Substitutions in a minibinder against a cyanobacterial NYN domain-containing protein

The target is an NYN domain-containing protein from Cyanophyceae.

Target sequence: MDSSTPRIALLIDADNAPASKIELVFERIGRLGTIRVRRAYGNWKKDHLQGWAKILHKHAIVPIQQFDYVTGKNATDIALAIDAMDLLQTMRPEIYGIVAGDSDYTPLVVRLIASGAKVFGFGRVKTASIAFQEACTEFIPLDDAPKAAVLSPLTSNGGKRIAPAMGTNGGTSAPVSLTVVESAPAIDELPLKVFSDAIKQNQQASGWADVKSIGAYLSQRKIVKAAYNVNRWASFYKKYPALFEVQELDGKTMVRLLPEQYG

Starting binder sequence: MRFSFRDRLEFFIEAYELLVEDREAAAEIFAEYFPDYSAEDLERMFRENPSALFTILRYELDDDDYDDLGRRIRRLR

Computed backbone of the complex, before any changes:
């Protein structure tokens, strides 16, 4: 009587996940039900993710953009995990597919299974933690994991070493690489119009604006403190005393534009 | 012995769960660590885009704030 097809959420950490193996993922998980959510998380401006464009289009995978605001502080795994938890509150899929890159999703898997979902993990055996592999309802390898029993003819030939994967030199002029993000941008690199508009939209008649109100305005426009190496917006404004004046009043941090700013 | 609540993913999953279980109390506590946001702002951001909110939390907490907030979350749960 109840013939409902299981609902599947497929969440892909595209950082270092093998785009070439996504067909295997769809083959294995598509037999289990209907894939209602298809999301891939990453910083899509990075060159190593260029191979994803055809795959994203072919499978109608929604790319979720994650900017790297601070070198070494990636939020891709947090975004994926929070979306997975939010799906428990909304769609409540019976099955999750998690394609892991380099991040260890074990805490997420444990929580999803505790909530009654089944979790199919996909990743490379060499890089996926043993905890992740064991926590999943089922773990599906995405690497070419040769078994030793398969390699007999090559080893009889005197042990020639495999050359590194230099490949034919295809003239890959690697595009821009955002190798280093400085501690604080120079003034001419600031999006000054955004900050001036934020202050003007939130200022009192005196010209002073509550930094708390401006913070909400900036967050809606994806401007975050970490991009400027500060933990509080007040600290950001204080880094640029030629542009902003900051005052503490009655437990509130207030900011205003200094005169003769960019108009 | 100093207790560290620095397991990144586990901390954020617990914070998310607190916002689901008791949104108003969680938002008031989070606002103490984010003086740029009111509790009402945090509640709205959670309703509209939870993963964006948690990206902001990831980038805006320092180590001491992680430890202190983690202890408070566990006391509420």
């Amino acid at each position: 009587m109840d013939s409902s097809t299981p609902r599947i959420a497929l969440l892909i950490d595209a950082d270092n996940a093998p785009a070439s193996k996504i067909e295997l993922v769809f083959e294995r998980i598509g037999r289990l039900g209907t894939i209602r959510v298809r999301r891939a998380y990453g910083n899509w401006k990075k060159d190593h993710l260029q191979g994803w464009a055809k795959i994203l289009h072919k499978h109608a995978i929604v790319p979720i953009q994650q900017f790297d605001y601070v070198t070494g502080k990636n939020a891709t795994d947090i975004a994926l995990a929070i979306d997975a938890m939010d799906l428990l509150q909304t769609m409540r899929p019976e099955i999750y597919g998690i394609v892991a890159g380099d991040s260890d999703y074990t805490p997420l898997v444990v929580r999803l299974i505790a909530s009654g979902a089944k979790v199919f993990g996909f990743g490379r055996v060499k890089t996926a933690s043993i905890a992740f592999q064991e926590a999943c309802t089922e773990f599906i390898p995405l690497d070419d994991a040769p078994k030793a029993a398969v390699l007999s003819p090559l080893t009889s030939n005197g042990g020639k070493r495999i050359a590194p994967a230099m490949g034919t030199n295809g003239g890959t002029s690697a595009p821009v690489s955002l190798t280093v993000v400085e501690s604080a941008p120079a003034i001419d690199e600031l999006p000054l119009k955004v900050f001036s508009d934020a202050i003007k939209q939130n200022q009192q008649a005196s010209g002073w604006a509550d930094v708390k109100s401006i913070g909400a305005y900036l967050s809606q426009r994806k401007i975050v403190k970490a991009a400027y190496n500060v933990n509080r917006w007040a600290s950001f404004y204080k880094k640029y005393p030629a542009l902003f004046e900051v005052q503490e009043l009655d437990g509130k941090t207030m900011v205003r534009l200094l005169p003769e700013q960019y108009g | 012995m100093r207790f560290s609540f620095r397991d990144r993913l586990e901390f954020f999953i617990e914070a998310y769960e607190l916002l689901v279980e008791d949104r108003e109390a969680a938002a008031e506590i989070f606002a103490e660590y984010f003086p740029d946001y009111s509790a009402e702002d945090l509640e709205r951001m959670f309703r509209e885009n939870p993963s964006a909110l948690f990206t902001i939390l990831r980038y805006e907490l320092d180590d001491d704030d992680y430890d202190d907030l983690g202890r408070r979350i566990r006391r509420l749960r």

All structures here are modeled, so every effect on binding is a prediction and not a measurement.

The first candidate's substitution, p.Asp22Ser, is predicted to enhance affinity relative to the starting binder. Neither side chain keeps steady contact with the target from this loop position. Binder Thr55 newly rests against target Ala79, but the contacts offer no clear explanation for the gain. This candidate becomes the template, the best design so far and the base for further substitutions.

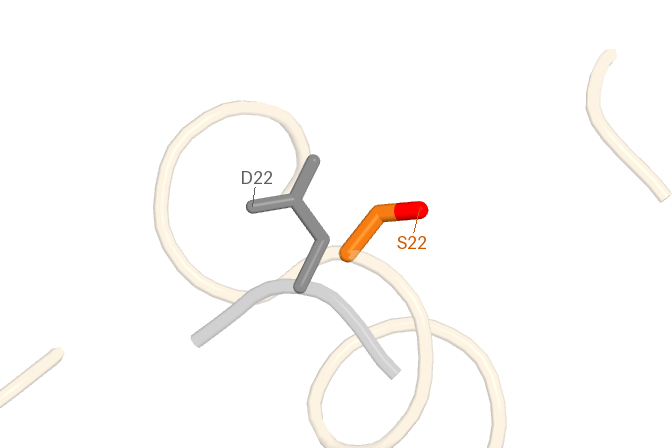
The p.Asp22Ser site has no target residue near enough to draw; close-ups show the old side chain in gray, the new in orange and target residues in blue. Throughout, dashed lines are the polar contacts of just the one model drawn; the text follows the consensus of the predictions, so the two can differ.

After p.Ser51Val, the binder is expected to hold the target more loosely than the template does. In the binder's fourth helix, Ser51 lies against target Ala79 and Ile82 and hydrogen bonds to Asp83. Valine keeps only the Ala79 contact, and the binder shifts on the target. Its branched side chain may be too bulky for this spot, and it is not kept.

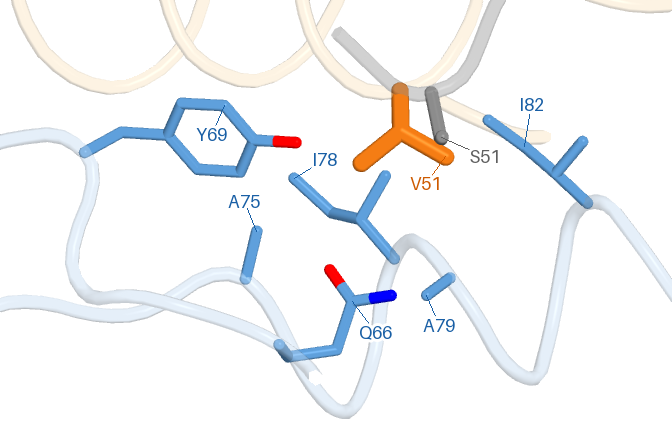
Position 51 with p.Ser51Val among target Ala75, Ile78, Ala79 and Ile82, the old binder overlaid on the new pose.

When you put p.Pro35Gly/p.Met45Thr/p.Ile56Leu into the binder, predicted affinity falls sharply. Binder Pro35 and Met45 only graze the target, and their replacements make no steady contact. Binder Ile56 packs against target Val224, whereas leucine just brushes Leu178. The binder moves, taking its Leu9 away from target Asp77 and Ile78. A more flexible loop or altered helix packing could be responsible, but the substitutions cannot be separated. All are dropped.

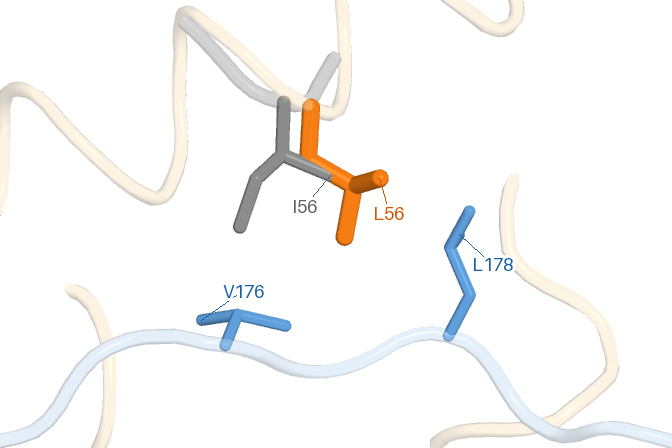
The p.Ile56Leu site with target Val176 and Leu178, the old binder overlaid on the new pose.

Compared with the template, p.Phe12Leu/p.Asp36Ser/p.Arg58Gln produces looser predicted binding. Binder positions 12 and 58 both still touch target Ile78. However, Ser36 gives up the salt bridge to target Lys225, and Gln58 loses arginine's salt bridge to target Asp77 and hydrogen bond to the Asn74 backbone. The pose changes, again pulling binder Leu9 off target Asp77 and Ile78. No single substitution can be blamed, and the template stays.

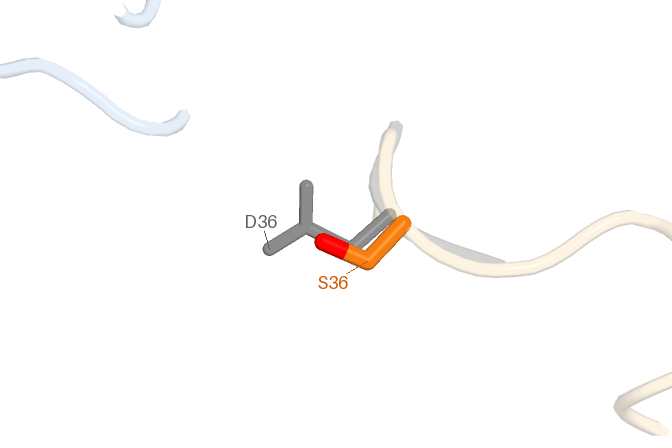
The p.Asp36Ser site, the old binder overlaid on the new pose, with no target residue in drawing range.

The p.Leu9Met/p.Ala52Asn pair enhances predicted affinity. In the binder's first helix, Leu9 contacts target Asp77, Ile78, Ala81 and Tyr105. Methionine trades Ile78 for Pro107 and keeps the rest, so its longer, flexible chain may suit this largely nonpolar patch. Binder Asn52 skims target Val176, where alanine has no steady contact. Neither substitution is tested alone, and both enter the template.

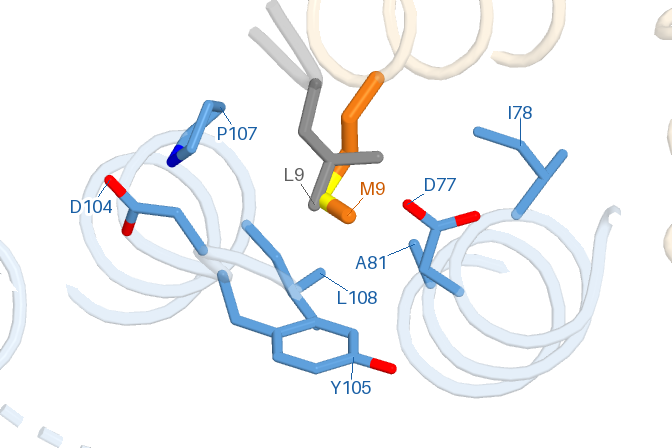
Position 9 with p.Leu9Met among target Asp77, Ile78, Ala81, Tyr105 and Pro107.

After p.Asp36Met, the modeled binder holds on about as tightly as the template does. The loop aspartate pairs with target Lys225 and leans on Trp233, while methionine does neither. The binder shifts, and its Glu60 also loses a salt bridge to Lys225. These charge pairs therefore seem to add little, perhaps because water competes for them. The template keeps Asp36.

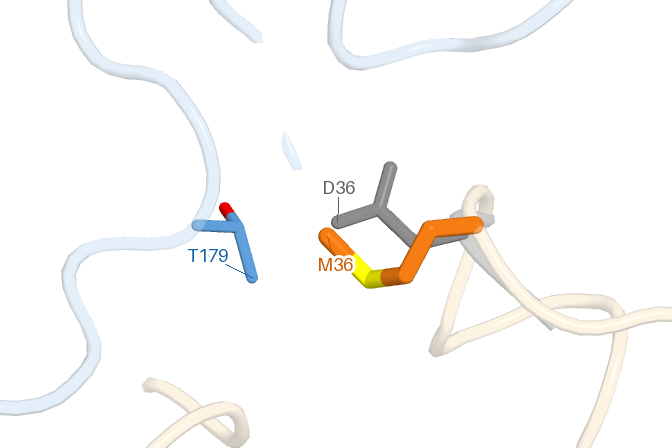
The p.Asp36Met site with target Thr179, the old binder overlaid on the new pose.

With p.Ser38Thr/p.Glu43Lys/p.Tyr59Ser in the binder, predicted affinity holds. Binder Tyr59 spreads across target Tyr69, Lys73, Asn74, Ala75 and Ala226, hydrogen bonding to the backbone of Lys73 and Ala75. Serine only grazes Tyr69 and Lys73. Binder Thr38 adds a light touch on target Lys212, and position 43 makes no steady contact either way. The contacts do not explain why losing the ring costs so little. The template is unchanged.

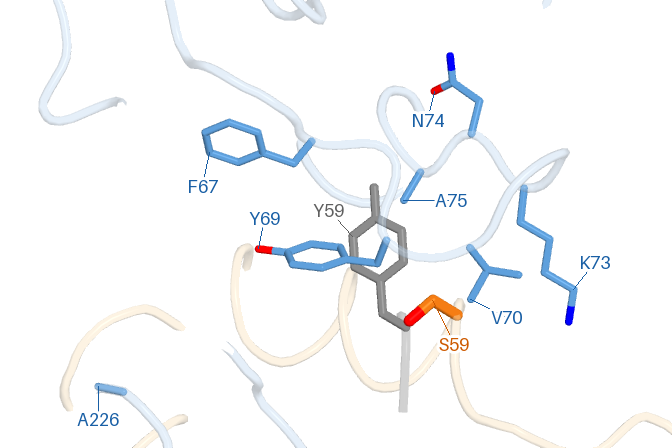
Position 59 with p.Tyr59Ser beside target Tyr69, Lys73, Asn74, Ala75 and Ala226.

Set against the template, p.Thr55Ala produces equivalent predicted binding. Threonine in the binder's fourth helix sits on target Ala75 and Ala79, while the smaller alanine only brushes these and Gln66. Binder Ser51 gains packing against target Asp83. The threonine hydroxyl appears unnecessary opposite these nonpolar residues, but removing it this way brings no gain, so Thr55 stays.

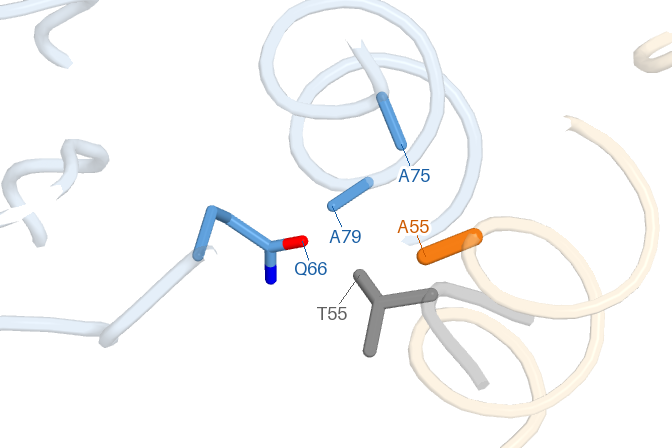
Position 55 with p.Thr55Ala facing target Gln66, Ala75 and Ala79.

The p.Arg58Gln/p.Asp65Ala pair is predicted to be neutral with respect to affinity. Binder Arg58 here lies along target Ala75 and Ile78, and glutamine reaches them only lightly. Binder Ala65 forfeits a salt bridge to target Arg232. Neither loss seems important, which suggests that Gln58 alone does not explain the weaker p.Phe12Leu/p.Asp36Ser/p.Arg58Gln candidate. The pair is not adopted.

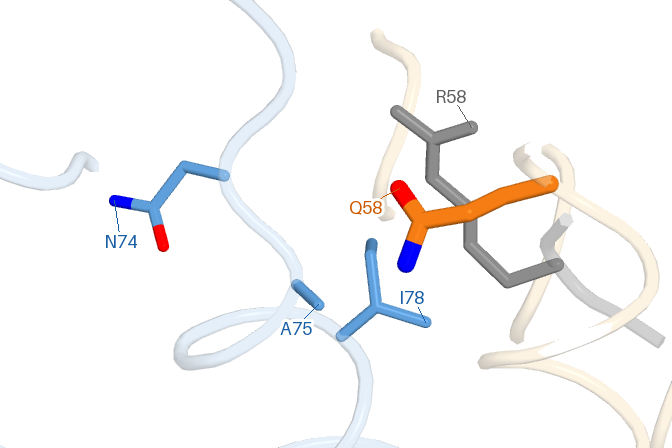
Position 58 with p.Arg58Gln near target Asn74, Ala75 and Ile78.

After p.Phe5Ser/p.Glu10Leu/p.Thr55Val, the binder is predicted to grip the target more tightly than the template does. Binder Phe5 has no steady contact, whereas serine settles against target Ser103 and hydrogen bonds to the Asp104 backbone. Neighboring binder Arg6 gains a salt bridge to Asp104 and packs against target Pro107. Binder Leu10 still meets Pro107, and Val55 still meets target Ala75 and Ala79, now with purely hydrocarbon side chains. Closer seating of the first helix and better nonpolar matching are both plausible causes. All three substitutions join the template, with the credit undivided.

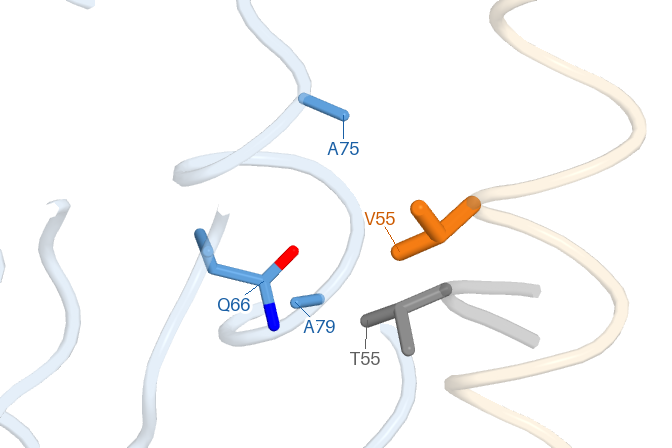
Position 55 with p.Thr55Val facing target Gln66, Ala75 and Ala79.

When you introduce p.Asn49Arg/p.Tyr59Ser/p.Glu60Lys, expected affinity stays level. Binder Arg49 forms a new salt bridge with target Asp83, though it also comes near the like charge of target Arg39. Ser59 retains only a backbone hydrogen bond to target Lys73, and Lys60 loses the pairing with target Lys225. Binder Val55 and Ile56 now contact target Tyr69, possibly making up for the missing ring. The template stands.

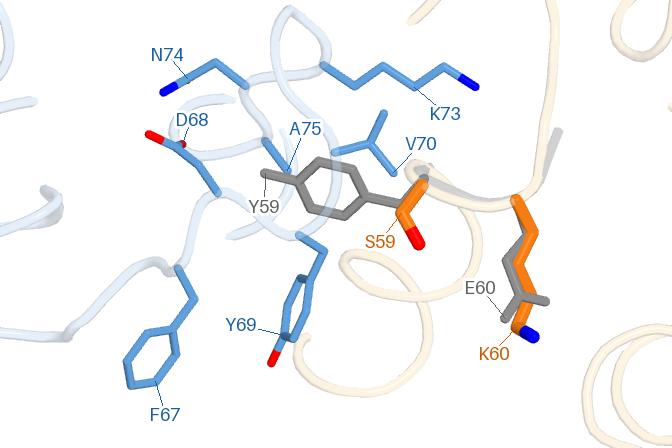
The p.Tyr59Ser/p.Glu60Lys sites with target Phe67, Tyr69, Val70, Lys73 and Ala75.

Relative to the template, p.Ile56Leu/p.Asp67Glu produces looser binding in the model. Binder Ile56 rests on target Ser219, but leucine makes no steady contact, and binder Ser51 loses its hold on target Ile82 and Asp83. Position 67 has no steady contact with either acidic side chain. Leu56 has now appeared in two weaker candidates, so isoleucine's shape may help seat the fourth helix, although the substitution is never isolated. Both are discarded.

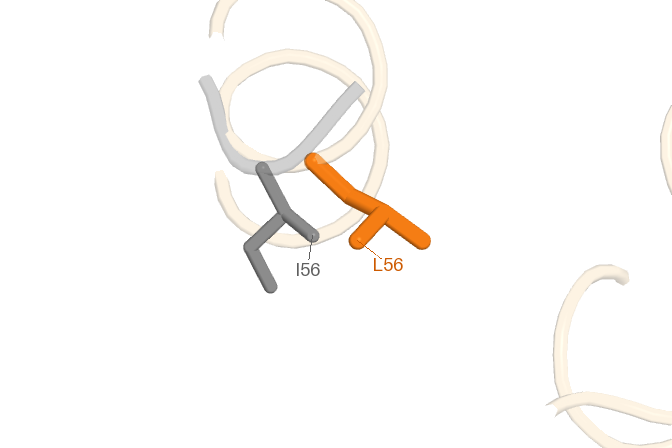
The p.Ile56Leu site, the old binder overlaid on the new pose, with no target residue near enough to show.

The p.Arg58Asn substitution is computed to be neutral for affinity. Arginine packs against target Lys73, Ala75 and Ile78 and hydrogen bonds to the Asn74 backbone, but places its positive charge near Lys73. Asparagine gives up that packing and hydrogen bonds with the Lys73 backbone. Relief of repulsion may offset the lost contact, consistent with the tolerance for glutamine here. Arg58 remains in the template.

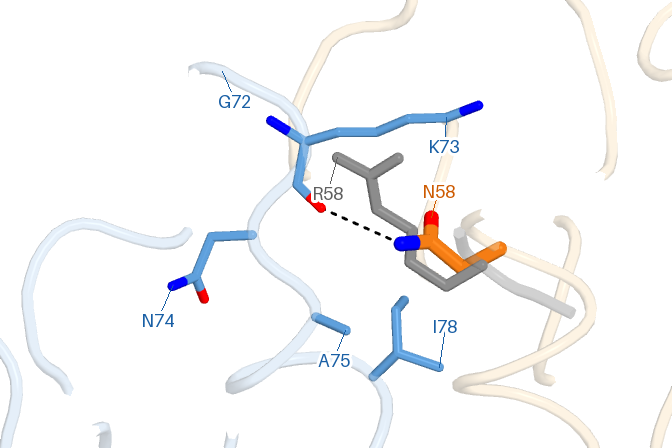
Position 58 with p.Arg58Asn beside target Lys73, Asn74, Ala75 and Ile78.

After p.Ser5Asp/p.Tyr16Arg/p.Tyr59His, the binder is expected to hold on far more loosely than the template does. Binder Asp5 loses contact with target Ser103 and Asp104, perhaps repelled by the latter. Binder Tyr16 covers target Ile82 and Met85 and hydrogen bonds to Asp86, whereas arginine offers only a salt bridge to Asp86. His59 makes no steady contact, and the binder is displaced. Since serine is tolerated at 59, positions 5 and 16 are the likelier causes, though a penalty specific to histidine remains possible. None is carried forward.

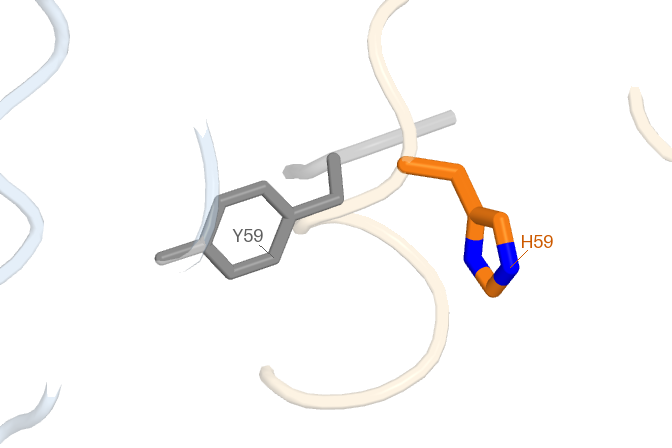
The p.Tyr59His site, the old binder overlaid on the new pose, with no target residue close enough to draw.

Put p.Phe54Leu into the binder and predicted affinity holds steady. Both side chains pack against target Ile82 from the fourth helix. An aliphatic group apparently covers this hydrophobic residue as well as an aromatic ring does. With nothing gained, the template keeps Phe54.

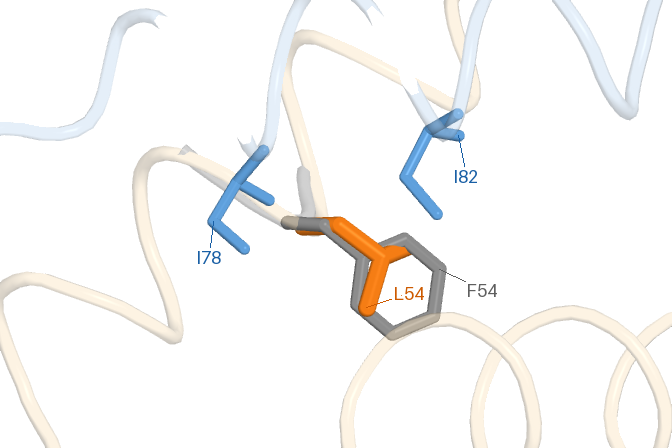
Position 54 with p.Phe54Leu next to target Ile78 and Ile82.

Compared with the template, p.Arg8Lys/p.Ser51Ala produces equivalent predicted binding. Either basic residue at binder position 8 only skims target Ile78. Binder Ala51 loses the hydrogen bond to target Asp83 but fits against Ala79 and Ile82, which suggests that valine's trouble here is size more than the missing hydroxyl. Binder Ser5 also loses its contacts with target Ser103 and Asp104, so these appear dispensable. The pair is not retained.

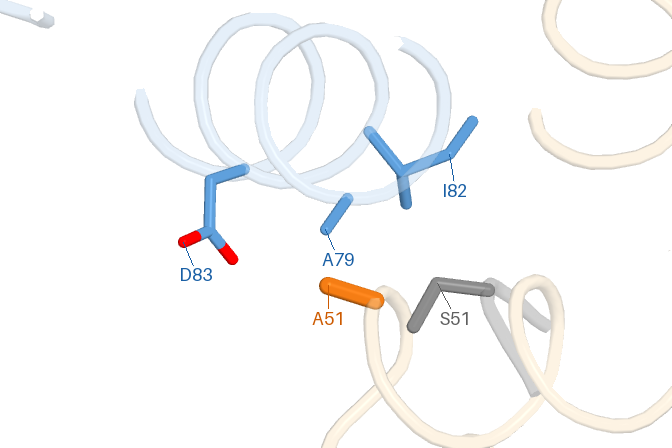
Position 51 with p.Ser51Ala against target Ala79, Ile82 and Asp83.

The best design overall carries p.Phe5Ser/p.Leu9Met/p.Glu10Leu/p.Asp22Ser/p.Ala52Asn/p.Thr55Val. It is predicted to bind far better than the starting binder, and its interface is modeled with confidence.

Final binder sequence: MRFSSRDRMLFFIEAYELLVESREAAAEIFAEYFPDYSAEDLERMFRENPSNLFVILRYELDDDDYDDLGRRIRRLR

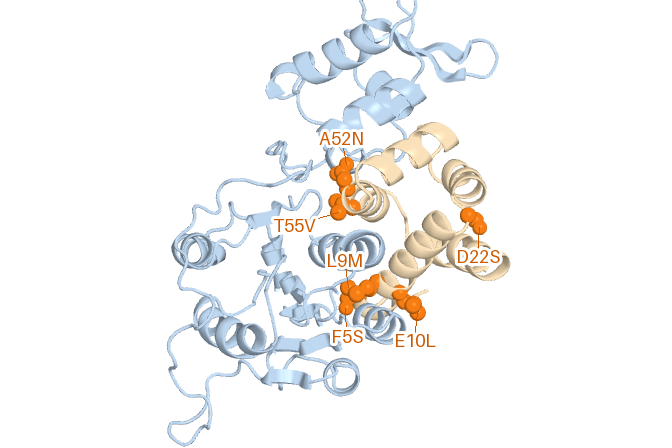
The whole final complex, with the target in pale blue, the binder in pale orange and side chains that differ from the start as orange spheres.

The predictions favor nonpolar coverage of the target's Ala75 to Met85 stretch and the patch around Pro107, supplied by the binder's first and fourth helices. In the first helix, that means Met9 and Leu10 against target Pro107, Phe12 on Ile78, and Tyr16 over Ile82 and Met85 with a hydrogen bond to Asp86. Binder Ile13 and Glu17, both at target Met85 and Arg111, are never varied, so their importance is inferred from contacts alone. A small, uncharged residue at binder position 5 accompanies the salt bridge from Arg6 to target Asp104.

In the fourth helix, the models favor serine or alanine at 51, phenylalanine or leucine at 54, a compact residue such as valine at 55, and isoleucine at 56. Binder positions 58 and 59 accept smaller polar residues, and the salt bridges to target Lys225 and Arg232 appear optional. The clearest thing to avoid is valine at 51. Leucine at 12 or 56, aspartate at 5, arginine at 16, histidine at 59, glycine at 35 and threonine at 45 also deserve caution, though their lower predicted affinity is seen only in combinations.